Side-chain swaps in a nanobody against a NifU domain

Target, a NifU N-terminal domain protein of the NIF iron-sulfur cluster assembly system, from candidate-phyla bacteria: MRYSPTLIDHFLNPRNAGLMREPDGVGEDEYAGCGDLARFFLRVREGRAIEVRFQTYGCGPTIAAASVASEIMAGRAVEDLAHVKAEAIERALDGLPDDRKHAADVVAGALRAAARHCLSRRGRDV

Starting nanobody: QVQLQESGGGLVQPGGSLRLSCAASGTTLSNKNLGWYRQAPGKERELVASIRRDGNALYAESVEGRFTISRDNVKNTLYLQMNSLKPEDTAMYYCRDYDSKSWGQGTQVTVSS

The predicted pose of the binder on its target:
Amino acid sequence: MRYSPTLIDHFLNPRNAGLMREPDGVGEDEYAGCGDLARFFLRVREGRAIEVRFQTYGCGPTIAAASVASEIMAGRAVEDLAHVKAEAIERALDGLPDDRKHAADVVAGALRAAARHCLSRRGRDV
Amino acid sequence: QVQLQESGGGLVQPGGSLRLSCAASGTTLSNKNLGWYRQAPGKERELVASIRRDGNALYAESVEGRFTISRDNVKNTLYLQMNSLKPEDTAMYYCRDYDSKSWGQGTQVTVSS
Repeated sequence: MRYSPTLIDHFLNPRNAGLMREPDGVGEDEYAGCGDLARFFLRVREGRAIEVRFQTYGCGPTIAAASVASEIMAGRAVEDLAHVKAEAIERALDGLPDDRKHAADVVAGALRAAARHCLSRRGRDV
Repeated sequence: QVQLQESGGGLVQPGGSLRLSCAASGTTLSNKNLGWYRQAPGKERELVASIRRDGNALYAESVEGRFTISRDNVKNTLYLQMNSLKPEDTAMYYCRDYDSKSWGQGTQVTVSS
């Protein structure tokens, strides 16, 4: 399977890449096979992720997956991010080759970790 | 006016190597998103590799581990190092400047035993 135009665009022009000062949630995940890593930063207001930023270390498909995920998850409830599935990210990229599927898994895992971190902090503050 | 000219194609046996070059005039290639595409007879043009302005590269699944995209800002040239060539790599190879949306004229690569 060839890379989609959407994937190539998100690789070439990532959206929302970069650090976040004092994020409300931070999480990361890593694929053991090749060491690809995604890290997400969330700004949360009224239970919603009003800003989603990321860092990646690894291959181009992981960069593209993180970029598209930051767009589709912005504005959503933190609880929704805590249950995000790799399939939603794959669909947003218009598919991934079989040996690149880990990119969506790593990104989904990192988003869930960031959301859960945010929710655990809110639970402690109550 | 931006002009891109590929070179370095040719006939090579399976397992061989070639290095393609893409020289630019009318622009600099530094700080640009660039790529290599290929088109085999009867097929659509497909991505081979892209390189971002920061040097990060994306490779098609079929070429990863065998091909390397790189840029030389001093020579204003984009390269594609192709190793372990297979008959399936036979195609016309094109240079792409994503920012100006320019294509080169292409260079033929033929891998035949």

The target site comprised helical residues L7, I8, F11, L12, G60, P61 and I63, bordered by loops carrying R2, Y3, N13, D99 and R100. The nanobody, numbered sequentially here, met the largely nonpolar helical surface mainly through CDR2, with N33 of CDR1 and Y98 of CDR3 alongside. Its framework added L47 against target I8 and a salt bridge from E64 to target R100. All structures and binding outcomes were computed, and none was checked by experiment.

Design 1. L58Y was predicted to impair binding severely. In the starting nanobody, this CDR2 leucine nestled among target Y3, L7, F11, G60 and P61. With tyrosine, no reliable complex emerged, suggesting that the pocket could not accommodate a long, rigid ring.

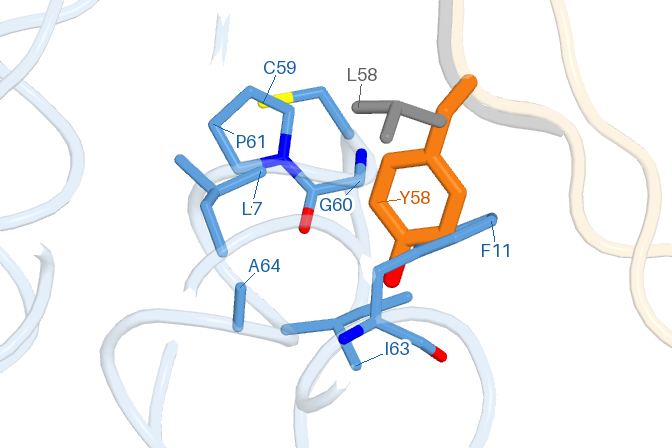
L58Y overlaid on the earlier pose near target L7, F11, G60 and P61, with the old side chain gray, the new one orange and target residues blue. Here and below, any dashes link polar atoms that lie close in one sampled model; a bond that most other predictions lack is treated as absent in the text.

Design 2. L58S was also expected to hurt badly, leaving the nanobody's placement uncertain. Serine is small and polar, so it probably left empty much of the nonpolar space that leucine had filled.

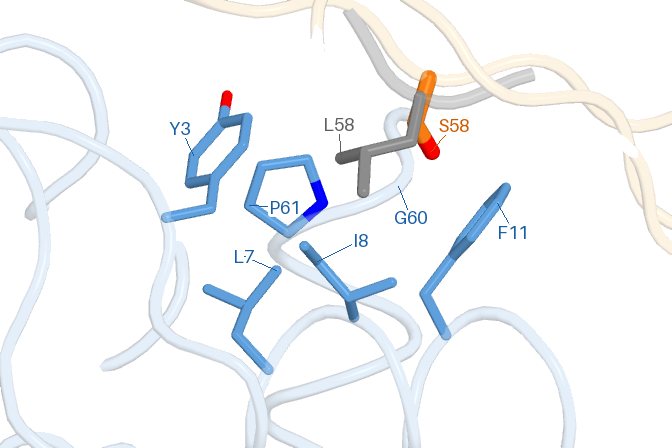
L58S overlaid on the earlier pose, with target Y3, L7, F11 and P61.

Design 3. With Y98R, predicted binding was greatly reduced. The CDR3 tyrosine had lain against target I8 and L12, whereas the arginine variant had no dependable docking position. A flexible, charged side chain was probably a poor partner for these aliphatic residues.

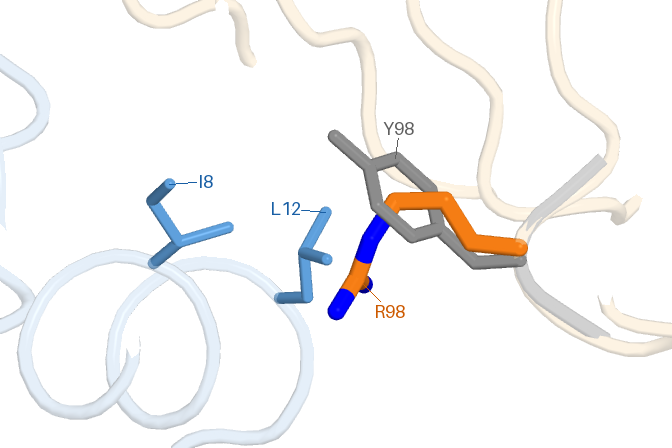
Y98R overlaid on the earlier pose, beside target I8 and L12.

Design 4. R53Y was predicted to be highly damaging. The CDR2 arginine had only grazed target L12 and N13, yet the tyrosine variant could not be placed with confidence. Such sparse contacts did not explain the loss.

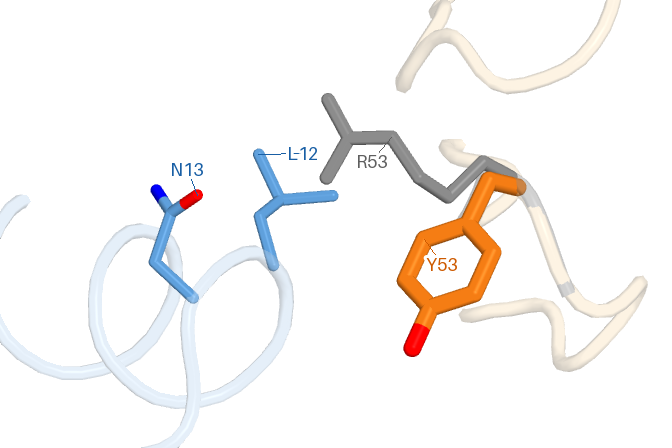
R53Y beside target L12 and N13.

Design 5. Y98S sharply reduced predicted binding and gave no trustworthy complex. Serine retained a hydroxyl but lacked the ring, which suggested that tyrosine's broad surface mattered against target I8 and L12.

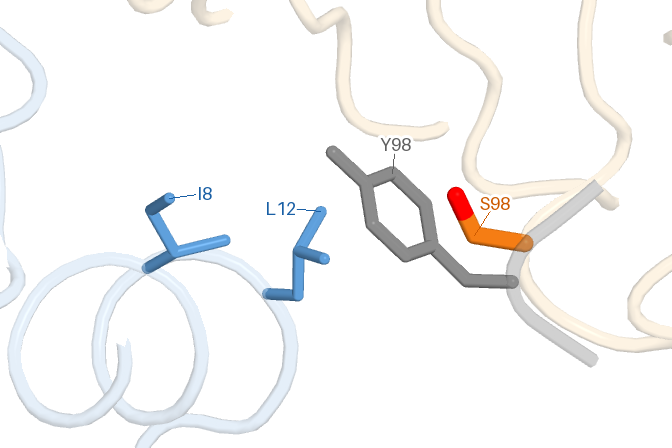
Y98S overlaid on the earlier pose, near target I8 and L12.

Design 6. A57L was predicted to improve binding and became the running best. Like alanine, the leucine at this CDR2 position only brushed target F11 and G60. Elsewhere, the backbone of nanobody Y59 gained a hydrogen bond to target R100, and nanobody E61 gained one to the backbone of target D99. The benefit may therefore have been indirect, through a small change in how the nanobody sat.

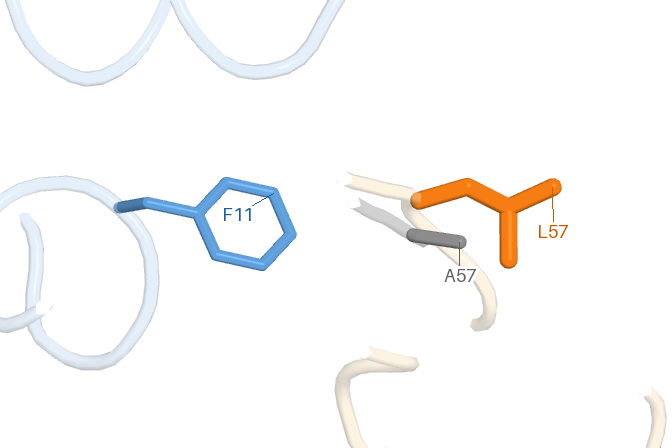
A57L next to target F11.

Design 7. Y98V, made on the A57L background, was expected to hurt considerably. Tyrosine there rested on target L12, and replacing it left the binding mode unresolved. Nonpolar character alone seemed insufficient, perhaps because valine lacked the ring's reach and breadth.

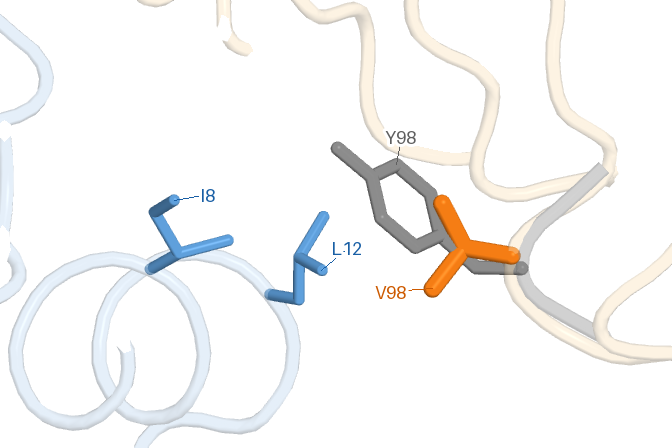
Y98V overlaid on the earlier pose, with target I8 and L12.

Design 8. For L58I, predicted binding fell steeply, and no convincing arrangement was found. Isoleucine matches leucine in size but branches closer to the backbone. The pocket between target Y3, L7, F11, G60 and P61 thus appeared to select for shape as well as hydrophobicity.

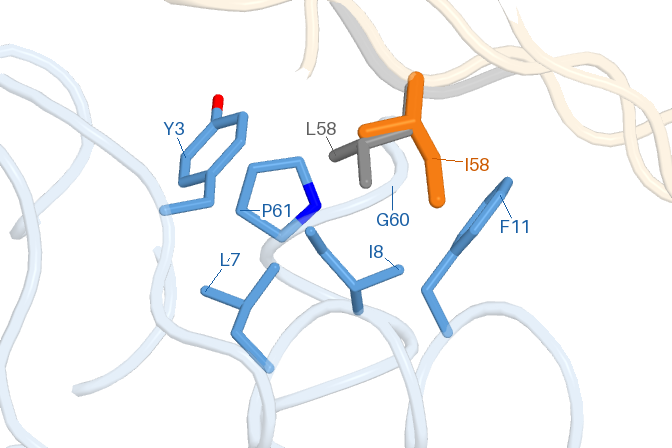
L58I overlaid on the earlier pose, among target Y3, L7, F11 and P61.

Design 9. L58F was predicted to impair binding heavily, again without a credible complex. Phenylalanine lacks tyrosine's hydroxyl, so that group alone could hardly account for design 1. The ring itself probably fitted poorly where leucine had packed.

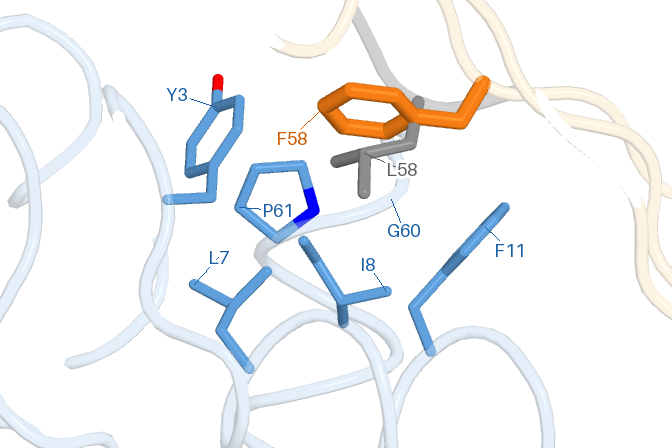
L58F among target Y3, L7, F11, G60 and P61.

Design 10. Y59F was predicted to be tolerated, with binding essentially unchanged. This CDR2 residue hydrogen-bonded to target Y3 and R100 through its backbone, and phenylalanine preserved both bonds, although nanobody S50 lost contact with target F11. The hydroxyl seemed dispensable, but the swap was not carried forward.

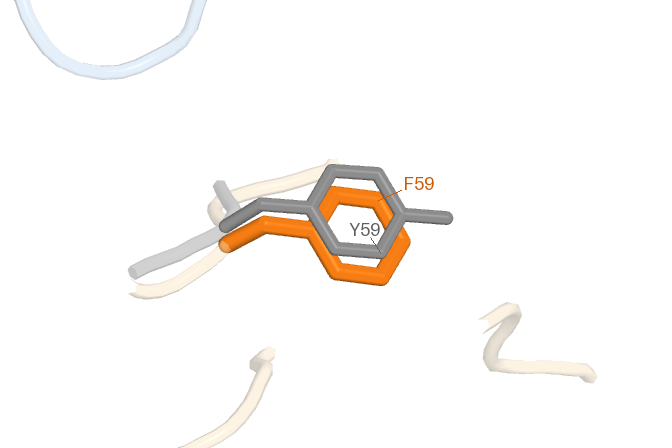
Close-up of Y59F, with no target residue near enough to be drawn.

Design 11. With R52N, predicted binding was greatly improved, and A57L/R52N became the running best. In CDR2, asparagine kept arginine's hydrogen bond to the backbone of target F11 and its packing on F11 and L12, giving up only P14. Nanobody N33 and R53 both gained hydrogen bonds to target N13, while nanobody S50 lost its contact with F11 and E61 its hydrogen bond to D99. The shorter side chain plausibly let its neighbours settle against N13.

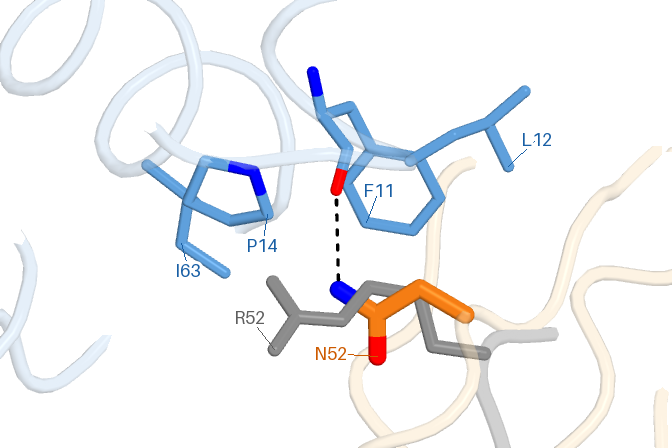
R52N with target F11, L12, P14 and I63.

Design 12. N33A was expected to hurt relative to the new running best. The CDR1 asparagine had packed on target L12 and hydrogen-bonded to both the L12 backbone and N13. Alanine made neither bond and scarcely reached L12. Nanobody E61 regained its bond to target D99, apparently without making up the difference.

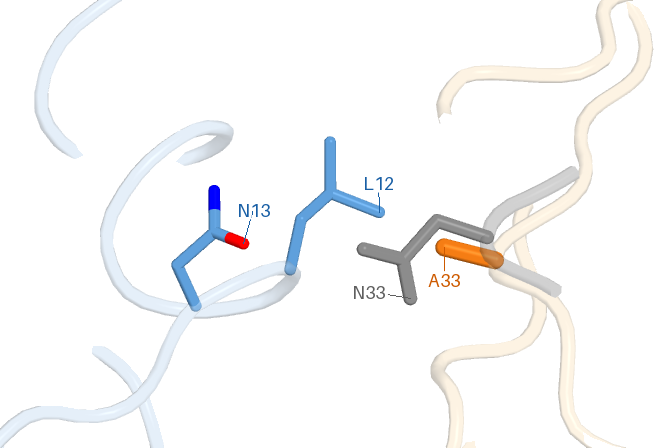
N33A near target L12 and N13.

Design 13. N33G likewise reduced predicted binding. Glycine lost the same hydrogen bonds and kept only marginal contact with target L12, although nanobody S50 and Y98 regained packing on target F11 and I8, respectively. Both swaps at position 33 pointed to the value of the asparagine amide.

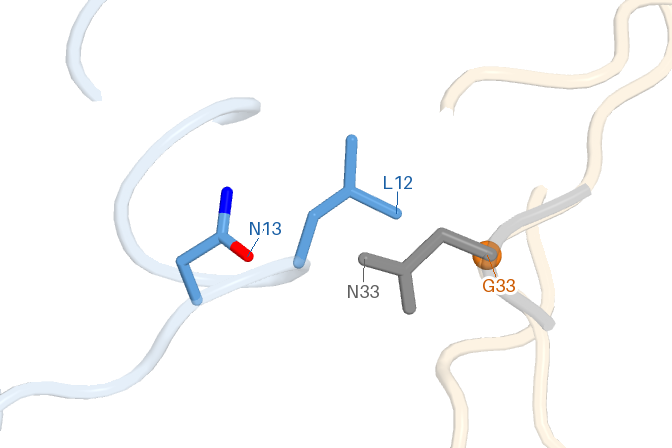
N33G beside target L12 and N13.

Design 14. Y98K was predicted to be very damaging. Lysine still lay against target L12, as tyrosine had, but nanobody N56 lost its packing on target F11. Merely touching L12 seemed inadequate: a thin, charged chain probably could not substitute for a broad ring.

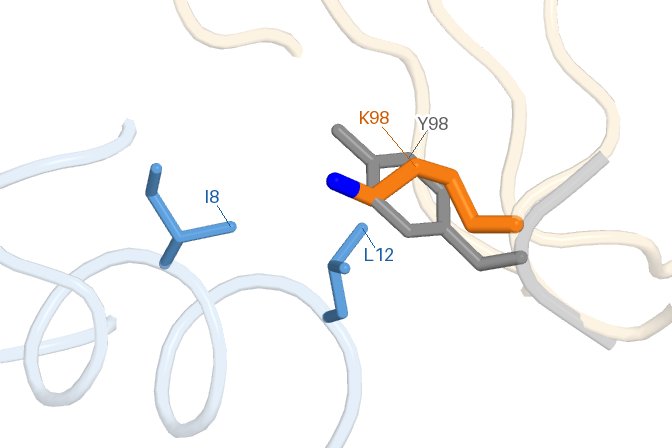
Y98K beside target I8 and L12.

Design 15. R53Y, now on the A57L/R52N background, was predicted to impair binding, though less drastically than in design 4. Tyrosine traded arginine's hydrogen bond to target N13 for packing on P14. That exchange may have contributed, but could not be the whole explanation, since the swap was also unfavorable before the bond existed.

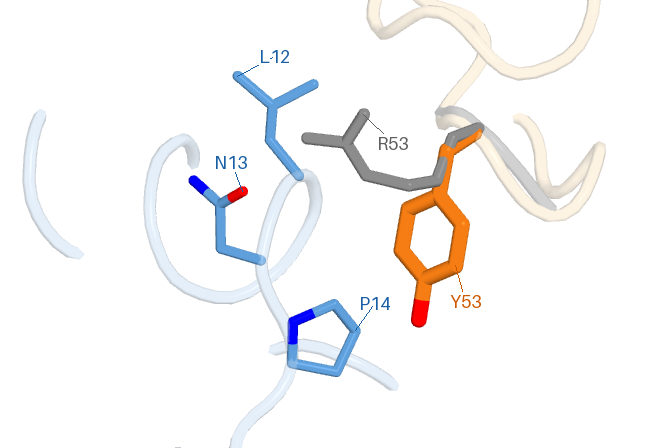
R53Y with target L12, N13 and P14.

Design 16. L58V was expected to hurt greatly. Valine still contacted target F11 and G60 but no longer packed on Y3, L7 or P61. Nanobody N56 also lost its packing on F11, Y59 its backbone bond to R100, and E61 its contact with D99. An underfilled pocket seemed to unsettle the surrounding interface.

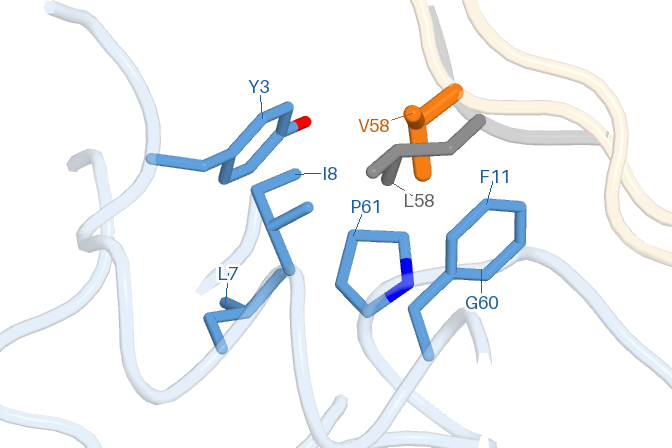
L58V among target Y3, L7, F11, G60 and P61.

The best design overall was A57L/R52N, with a confidently modelled interface and predicted binding far better than at the start.

Final nanobody: QVQLQESGGGLVQPGGSLRLSCAASGTTLSNKNLGWYRQAPGKERELVASINRDGNLLYAESVEGRFTISRDNVKNTLYLQMNSLKPEDTAMYYCRDYDSKSWGQGTQVTVSS

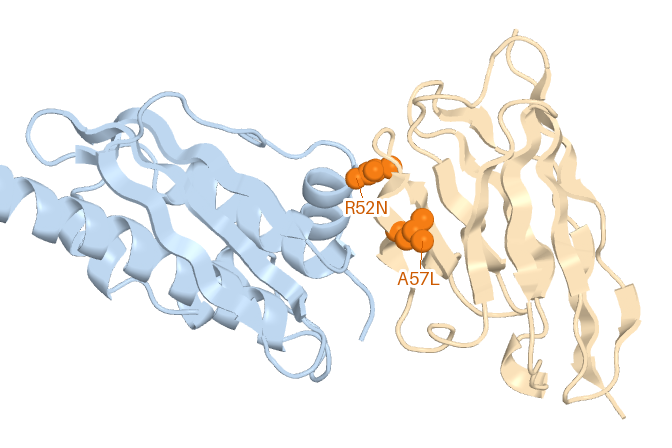
The whole final complex, with the target pale blue, the nanobody pale orange and the side chains differing from the start as orange spheres.

Against this target, the predictions favored leucine at nanobody position 58, filling the pocket of target Y3, L7, F11, G60 and P61, and tyrosine at 98, against target L12. Around target F11, L12 and N13, they favored compact hydrogen-bonding amides at nanobody 33 and 52, with arginine at 53. Leucine was preferred to alanine at 57, whose backbone bonded to that of target G60 in the final model, while 59 worked through its backbone and accepted either ring tested. Framework E44 and E46 formed salt bridges with target R2, and E64 with target R100, though no swap tested them. The changes to avoid, by these predictions, were aromatic, smaller or beta-branched residues at 58, small or positively charged residues at 98, tyrosine at 53, and removal of the amide at 33.